Editing a nanobody against acyl-coenzyme A thioesterase 13

A phenylalanine, set on a strand beside a largely hydrophobic helix face, was the landmark of this site on the target, acyl-coenzyme A thioesterase 13 from flowering plants. Every structure and outcome here was computed from models of the interface rather than measured.

Target sequence: MKGIQVDLLEPDRIVCSFKVTPPLPPLLNGGNFMHGGATATLVDLIGSAAILTVGTPSFGVSVEINVSYLDSAYPGEEVEVEAKALRVGKAVGVASVELRKKKTGKIIAQGHHTKYLALASKL

Starting nanobody: QVQLQESGGGLVQPGGSLRLSCAASGSTGAYDISGWYRQDPGKGRELVALIFIFGSSAYAGSVKGRFTISRDNAKNTVYLEMSSLKPEDTAVYYCNADPGDHGGGSQYFWGQGTQVTVSS

Numbering ran sequentially along each chain, with no antibody scheme. Each candidate was an edited copy of the incumbent, the best nanobody so far.

Candidate 1 was T28D+G105P. T28 in CDR1 had no steady contact, and G105 in CDR3 grazed target V61. In simulations of the complex, the variant bound about as favorably as the incumbent, which stayed. Neither new residue engaged the target, probably explaining why so little changed.

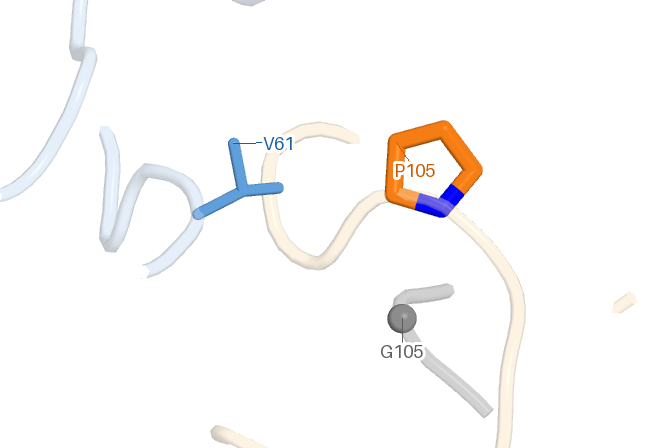
G105P near target V61, with the old binder laid onto the new pose, the old residue gray, the new one orange and the target's blue. Only one of the repeated predictions is pictured each time, with dashes for its possible hydrogen bonds; the description keeps to bonds found in a majority of the models.

Candidate 2 was A58L, at a CDR2 alanine resting against target strand residues V6 and L9. The edit made for a far worse predicted binder and was dropped. The variant could not be placed reliably, so its contacts were unknown; leucine may have been too bulky for the space.

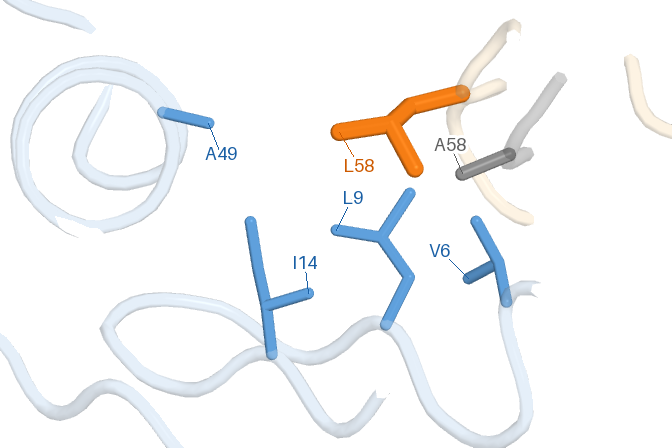
A58L with target V6, L9, I14 and A49.

Candidate 3 was Y59V+Q107M. Y59 in CDR2 brushed target L9, and Q107 in CDR3 lightly touched target S58, G60, A118 and A120. The predicted strength of binding grew, and the variant became the incumbent. V59 still only brushed target L9 and M107 had no steady partner, but binder L50 gained packing against target L9 while binder Y37 left target F59. The benefit may have been indirect, and neither edit could be credited alone.

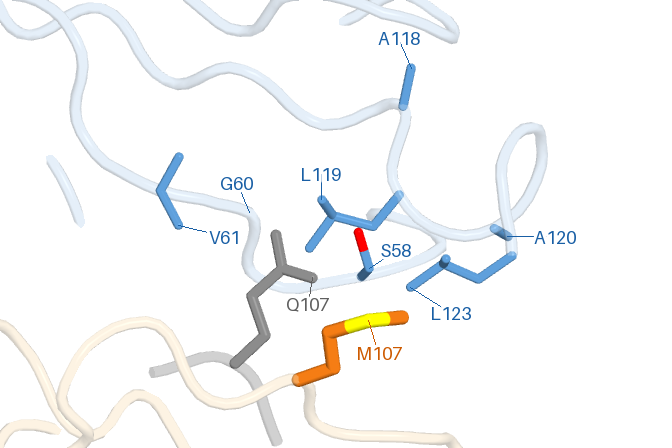
Q107M with target S58, G60, A118, L119 and A120.

Candidate 4 was L50M+S56V+M107I. In CDR2, L50 lay against target L9 and S56 hydrogen-bonded to the backbone of target I4; M107 had no lasting contact. Between incumbent and variant, neither was the better predicted binder, so the incumbent remained. M50 reached target L9, A49 and L52, V56 traded the hydrogen bond for packing against target I4 and Q5, and I107 stayed free. Binder F52 lost its packing with target V6, as did binder W110 with target P57, perhaps cancelling the gains.

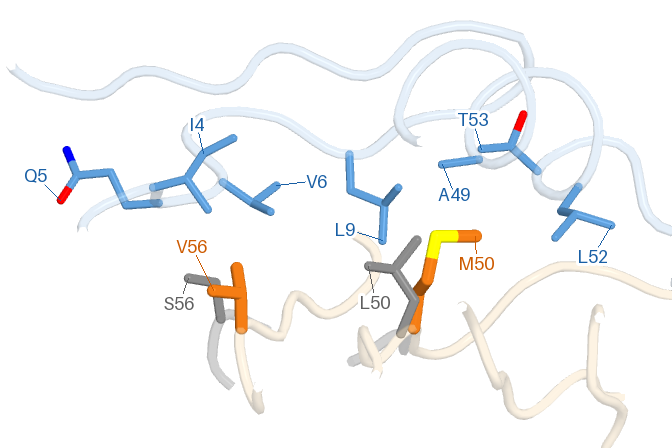
L50M+S56V with target I4, Q5, L9, A49 and L52.

Candidate 5 was A58G, removing the methyl group that met target V6 and L9. In the modelled complex, the variant bound more favorably than the incumbent and replaced it. G58 only skimmed those residues, while binder F109 gained target L123 and binder I33 lost target L45. Given the leucine result, a minimal residue here probably let CDR2 settle more comfortably against the target strand.

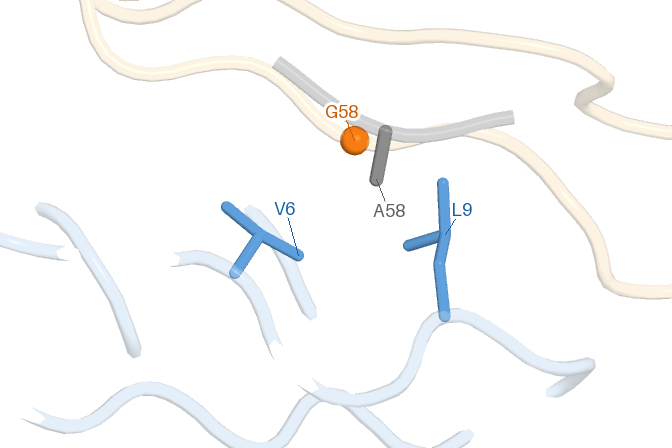
A58G with target V6 and L9.

Candidate 6 was F52Y+Y108P+F109Y. F52 in CDR2 sat among target V6, I14, I46 and A49; in CDR3, Y108 touched the landmark, target F59, and F109 touched target L123. These edits made for a far worse binder in the predictions and were discarded. Y52 hydrogen-bonded to the backbone of target L45 and packed only against target L45 and I46. P108 lost contact, while Y109 lay along target T56 to F59, hydrogen-bonding to that threonine. A hydroxyl in a nonpolar patch or the loss of the ring at binder position 108 could each have been costly.

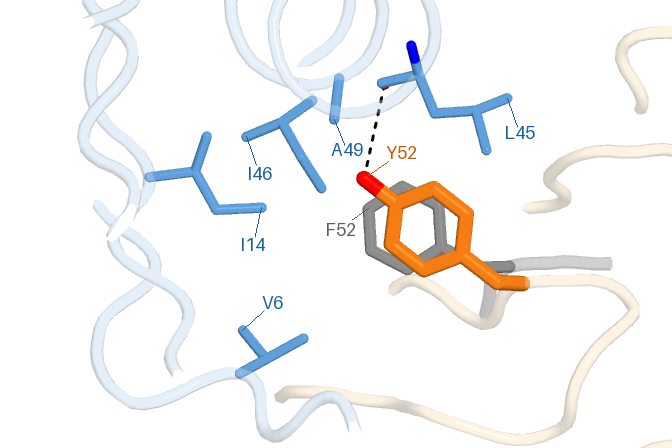
F52Y with target V6, I14, L45, I46 and A49.

Candidate 7 was S56T+S57T+F109Y. S56 bonded to the backbone of target I4, its neighbour S57 grazed target V6, and F109 leaned on target L123. Computed binding strengthened, and all three edits were carried forward. Binder T56 kept the hydrogen bond and added packing against target I4 and Q5, T57 behaved much like serine, and Y109 covered target A120 as well as L123. Slightly larger side chains may have added contact while preserving the existing chemistry.

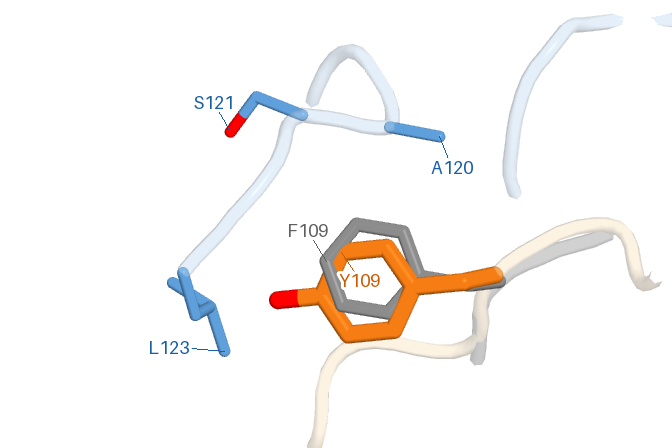
F109Y with target A120, S121 and L123.

Candidate 8 was I33L+G58L. I33 in CDR1 pressed against target helix residues S48, A49 and L52, and G58 skimmed target V6 and L9. Of the two designs, the better predicted binder was by far the incumbent. The variant's pose shifted, with L33 leaving the helix for target F59 and L58 meeting target L9, which framework residue L47 lost. Crowding at binder position 58 would fit the A58L result, though I33L may have contributed.

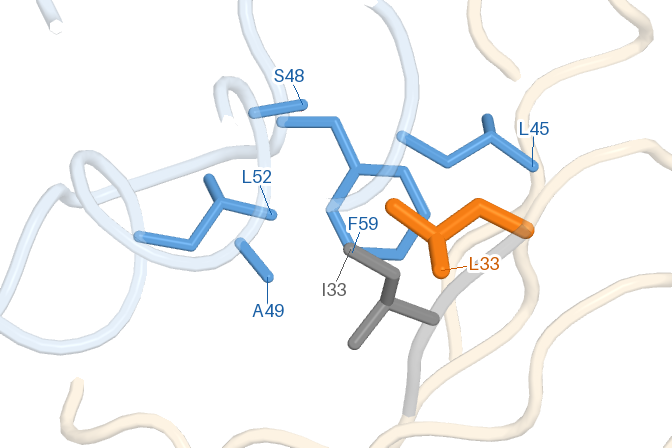
I33L with target S48, A49, L52 and F59.

Candidate 9 was D32Q+D98G+S106K. D32 in CDR1 touched target L45 near the like charge of target D44. In CDR3, D98 touched target L52 and formed a salt bridge with target K115, while S106 was free. In simulation, the variant bound about as favorably as the incumbent and was not kept. Q32 retained target L45, G98 brushed target F59, and K106 brushed target L119. Either the salt bridge was worth little, or relief of charge repulsion offset its loss.

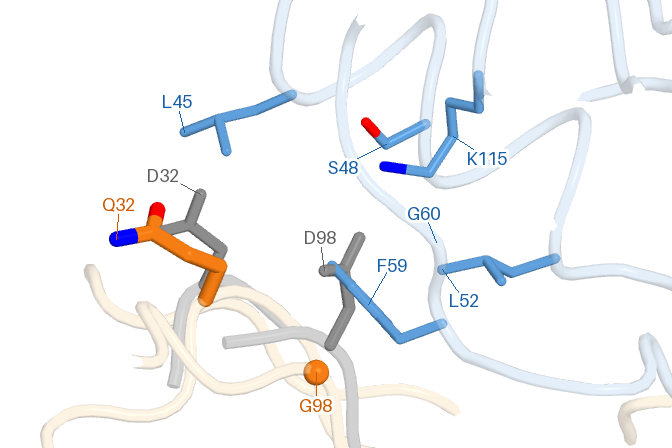
D98G+D32Q with target L45, L52, F59 and K115.

Candidate 10 was D101G, at a CDR3 aspartate close to target D44. The edit left predicted binding essentially unchanged, and the incumbent stood. G101 made no steady contact, and the lack of any gain suggested that the repulsion between the two acids had been mild.

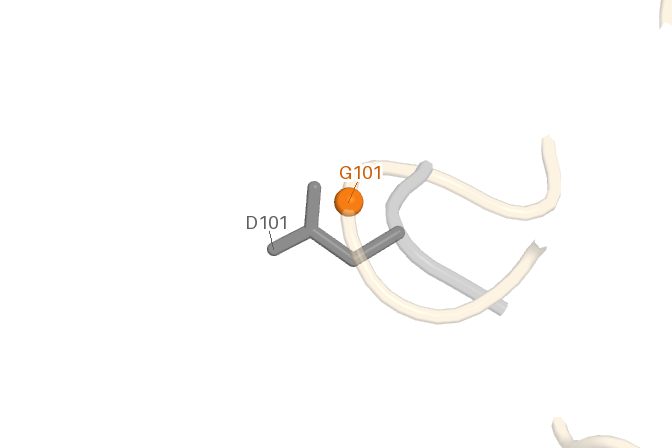
D101G, with no target residue near enough to draw.

Candidate 11 was F52V+T56S+P99L. F52 contacted target I14, L45, I46 and A49, T56 held target I4 and Q5, and P99 in CDR3 rested on target F59. The expected strength of binding shrank sharply, and the edits were dropped. V52 and L99 had no steady contacts, S56 kept only target I4, and binder I33 lost target S48 and L52. Valine was probably too short to replace the ring, although that edit was not isolated.

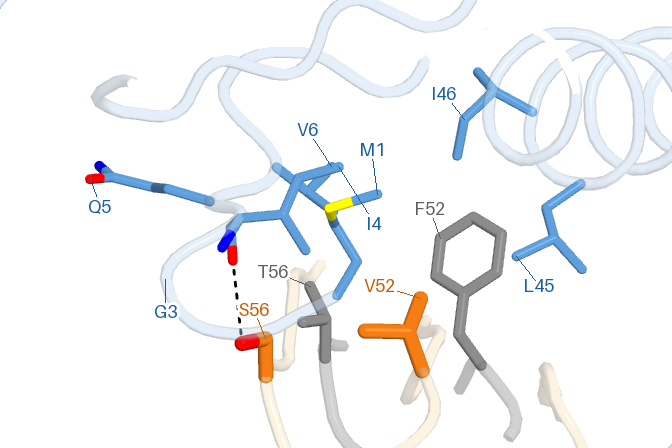
F52V+T56S with target I4, Q5, V6, L45 and I46.

Candidate 12 was I33H+L50Y+F52T. I33 and F52 covered the target helix, and L50 touched target L9. Between this variant and the incumbent, the predictions favored the incumbent by a wide margin. The nanobody adopted a different pose: H33 hydrogen-bonded to the backbone of target L45, Y50 to that of target T56, and T52 touched target L52. Making three hydrophobic residues more polar likely undid the original fit, and the new bonds did not appear to compensate.

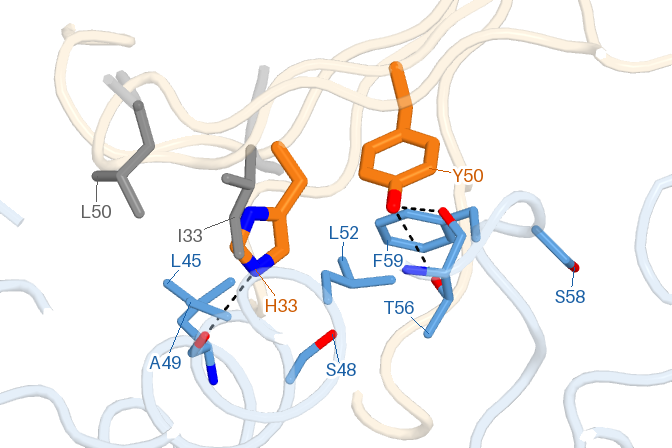
I33H+L50Y with target L45, A49, L52, T56 and F59.

Candidate 13 was L50T+D98L+S106G. L50 met target L9, D98 met target L52 and K115, and S106 had no steady partner. The modelled variant bound far less favorably than the incumbent and was set aside. T50 scarcely reached target L9, L98 lay against target F59 without the salt bridge, and G106 grazed target F59 and G60. Since candidate 9 had tolerated losing that bridge, weaker packing at binder position 50 or leucine's bulk at 98 seemed likelier causes.

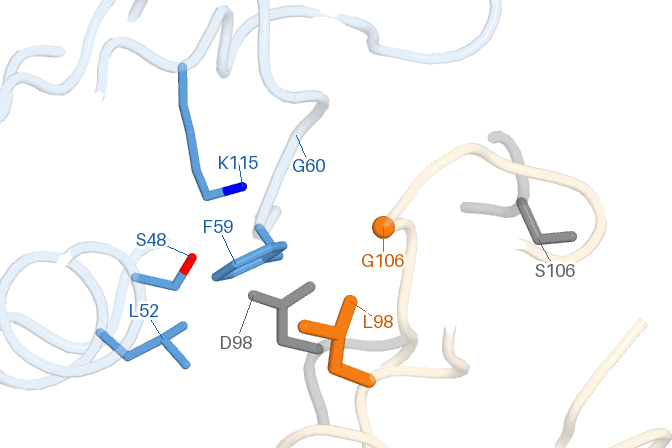
D98L+S106G with target L52, F59, G60 and K115.

Candidate 14 was S34T+D98T+G100K. S34 in CDR1 and G100 in CDR3 lacked steady contacts, while D98 touched target L52 and paired with target K115. The edits made for a better predicted binder, which became the incumbent. T98 kept target L52 without the salt bridge, and T34 and K100 stayed free. Framework Y37 and R45 gained target T56, binder D101 hydrogen-bonded to the backbone of target S62, and binder D32 no longer sat near target D44. The gain plausibly came from these surrounding adjustments, with no single edit identifiable as the cause.

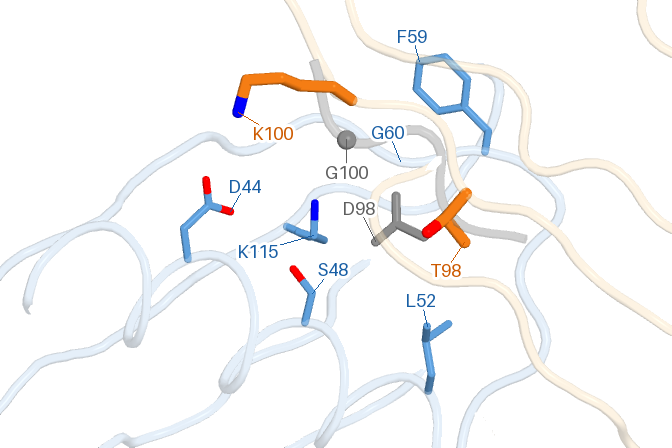
D98T+G100K with target D44, S48, L52, F59 and K115.

Candidate 15 was I33V+F52Y. I33 lay on target S48, A49 and L52, and F52 on target I14, L45, I46 and A49. Predicted binding weakened greatly, so the incumbent stayed. In a shifted pose, V33 lost contact and Y52 kept only target I46. The helix seemed to need isoleucine's reach, a ring without a hydroxyl, or both.

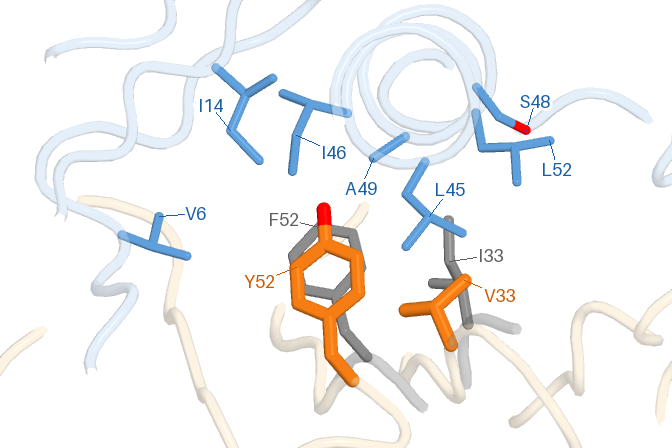
F52Y+I33V with target I14, L45, I46, S48, A49 and L52.

Candidate 16 was T56S+M107F+Y108D. T56 held target I4 and Q5, and M107 by now touched target L119. Y108 stretched along target P57 to G60, with a backbone hydrogen bond to target S58 and another hydrogen bond to target K115. Of the pair, the better computed binder was the incumbent. S56 kept only its hydrogen bond, F107 turned to target F59, and D108 made merely glancing contacts, with no salt bridge to target K115. Losing the tyrosine's broad contact was the likeliest cost, though the other edits may have added to it.

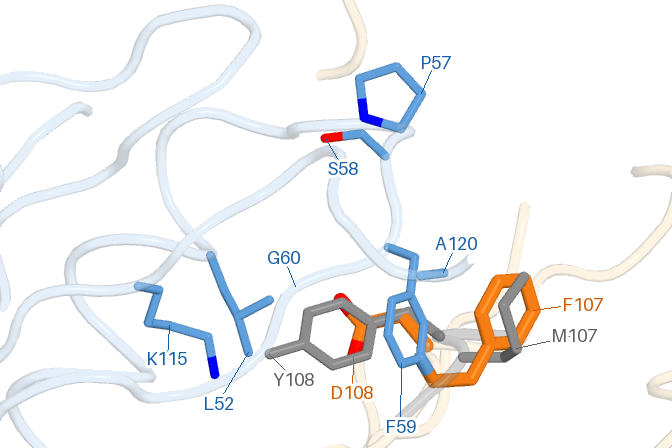
Y108D+M107F with target P57, S58, F59, G60 and K115.

The best design overall was candidate 14, predicted to bind far better than the start, with a confidently modelled interface. It carried S34T+S56T+S57T+A58G+Y59V+D98T+G100K+Q107M+F109Y.

Final nanobody: QVQLQESGGGLVQPGGSLRLSCAASGSTGAYDITGWYRQDPGKGRELVALIFIFGTTGVAGSVKGRFTISRDNAKNTVYLEMSSLKPEDTAVYYCNATPKDHGGGSMYYWGQGTQVTVSS

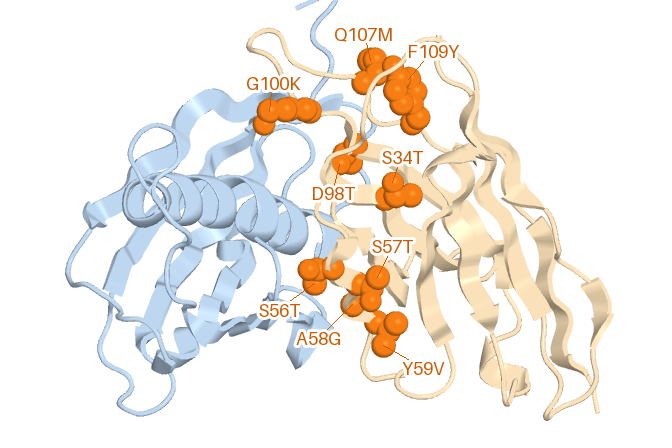
The final complex, with the target pale blue, the binder pale orange and side chains differing from the start as orange spheres.

The predictions favored a closely fitted nonpolar surface over the target helix and adjoining strands: isoleucine at binder position 33, phenylalanine at 52, and leucine or perhaps methionine at 50, supported by the unedited L47 and F54. Along target I4 to L9, they favored glycine at binder position 58 and a threonine at 56 that both packed and hydrogen-bonded. Around target F59, they favored binder Y108, with its ring against the target and its backbone paired with target S58. Binder position 98 accommodated threonine and did not appear to need a salt bridge.

The clearest thing to avoid in these models was bulk at binder position 58. On evidence from combined edits only, the predictions also disfavored reshaping binder I33, shortening F52 or giving it a hydroxyl, making L50 more polar, and removing the ring of Y108.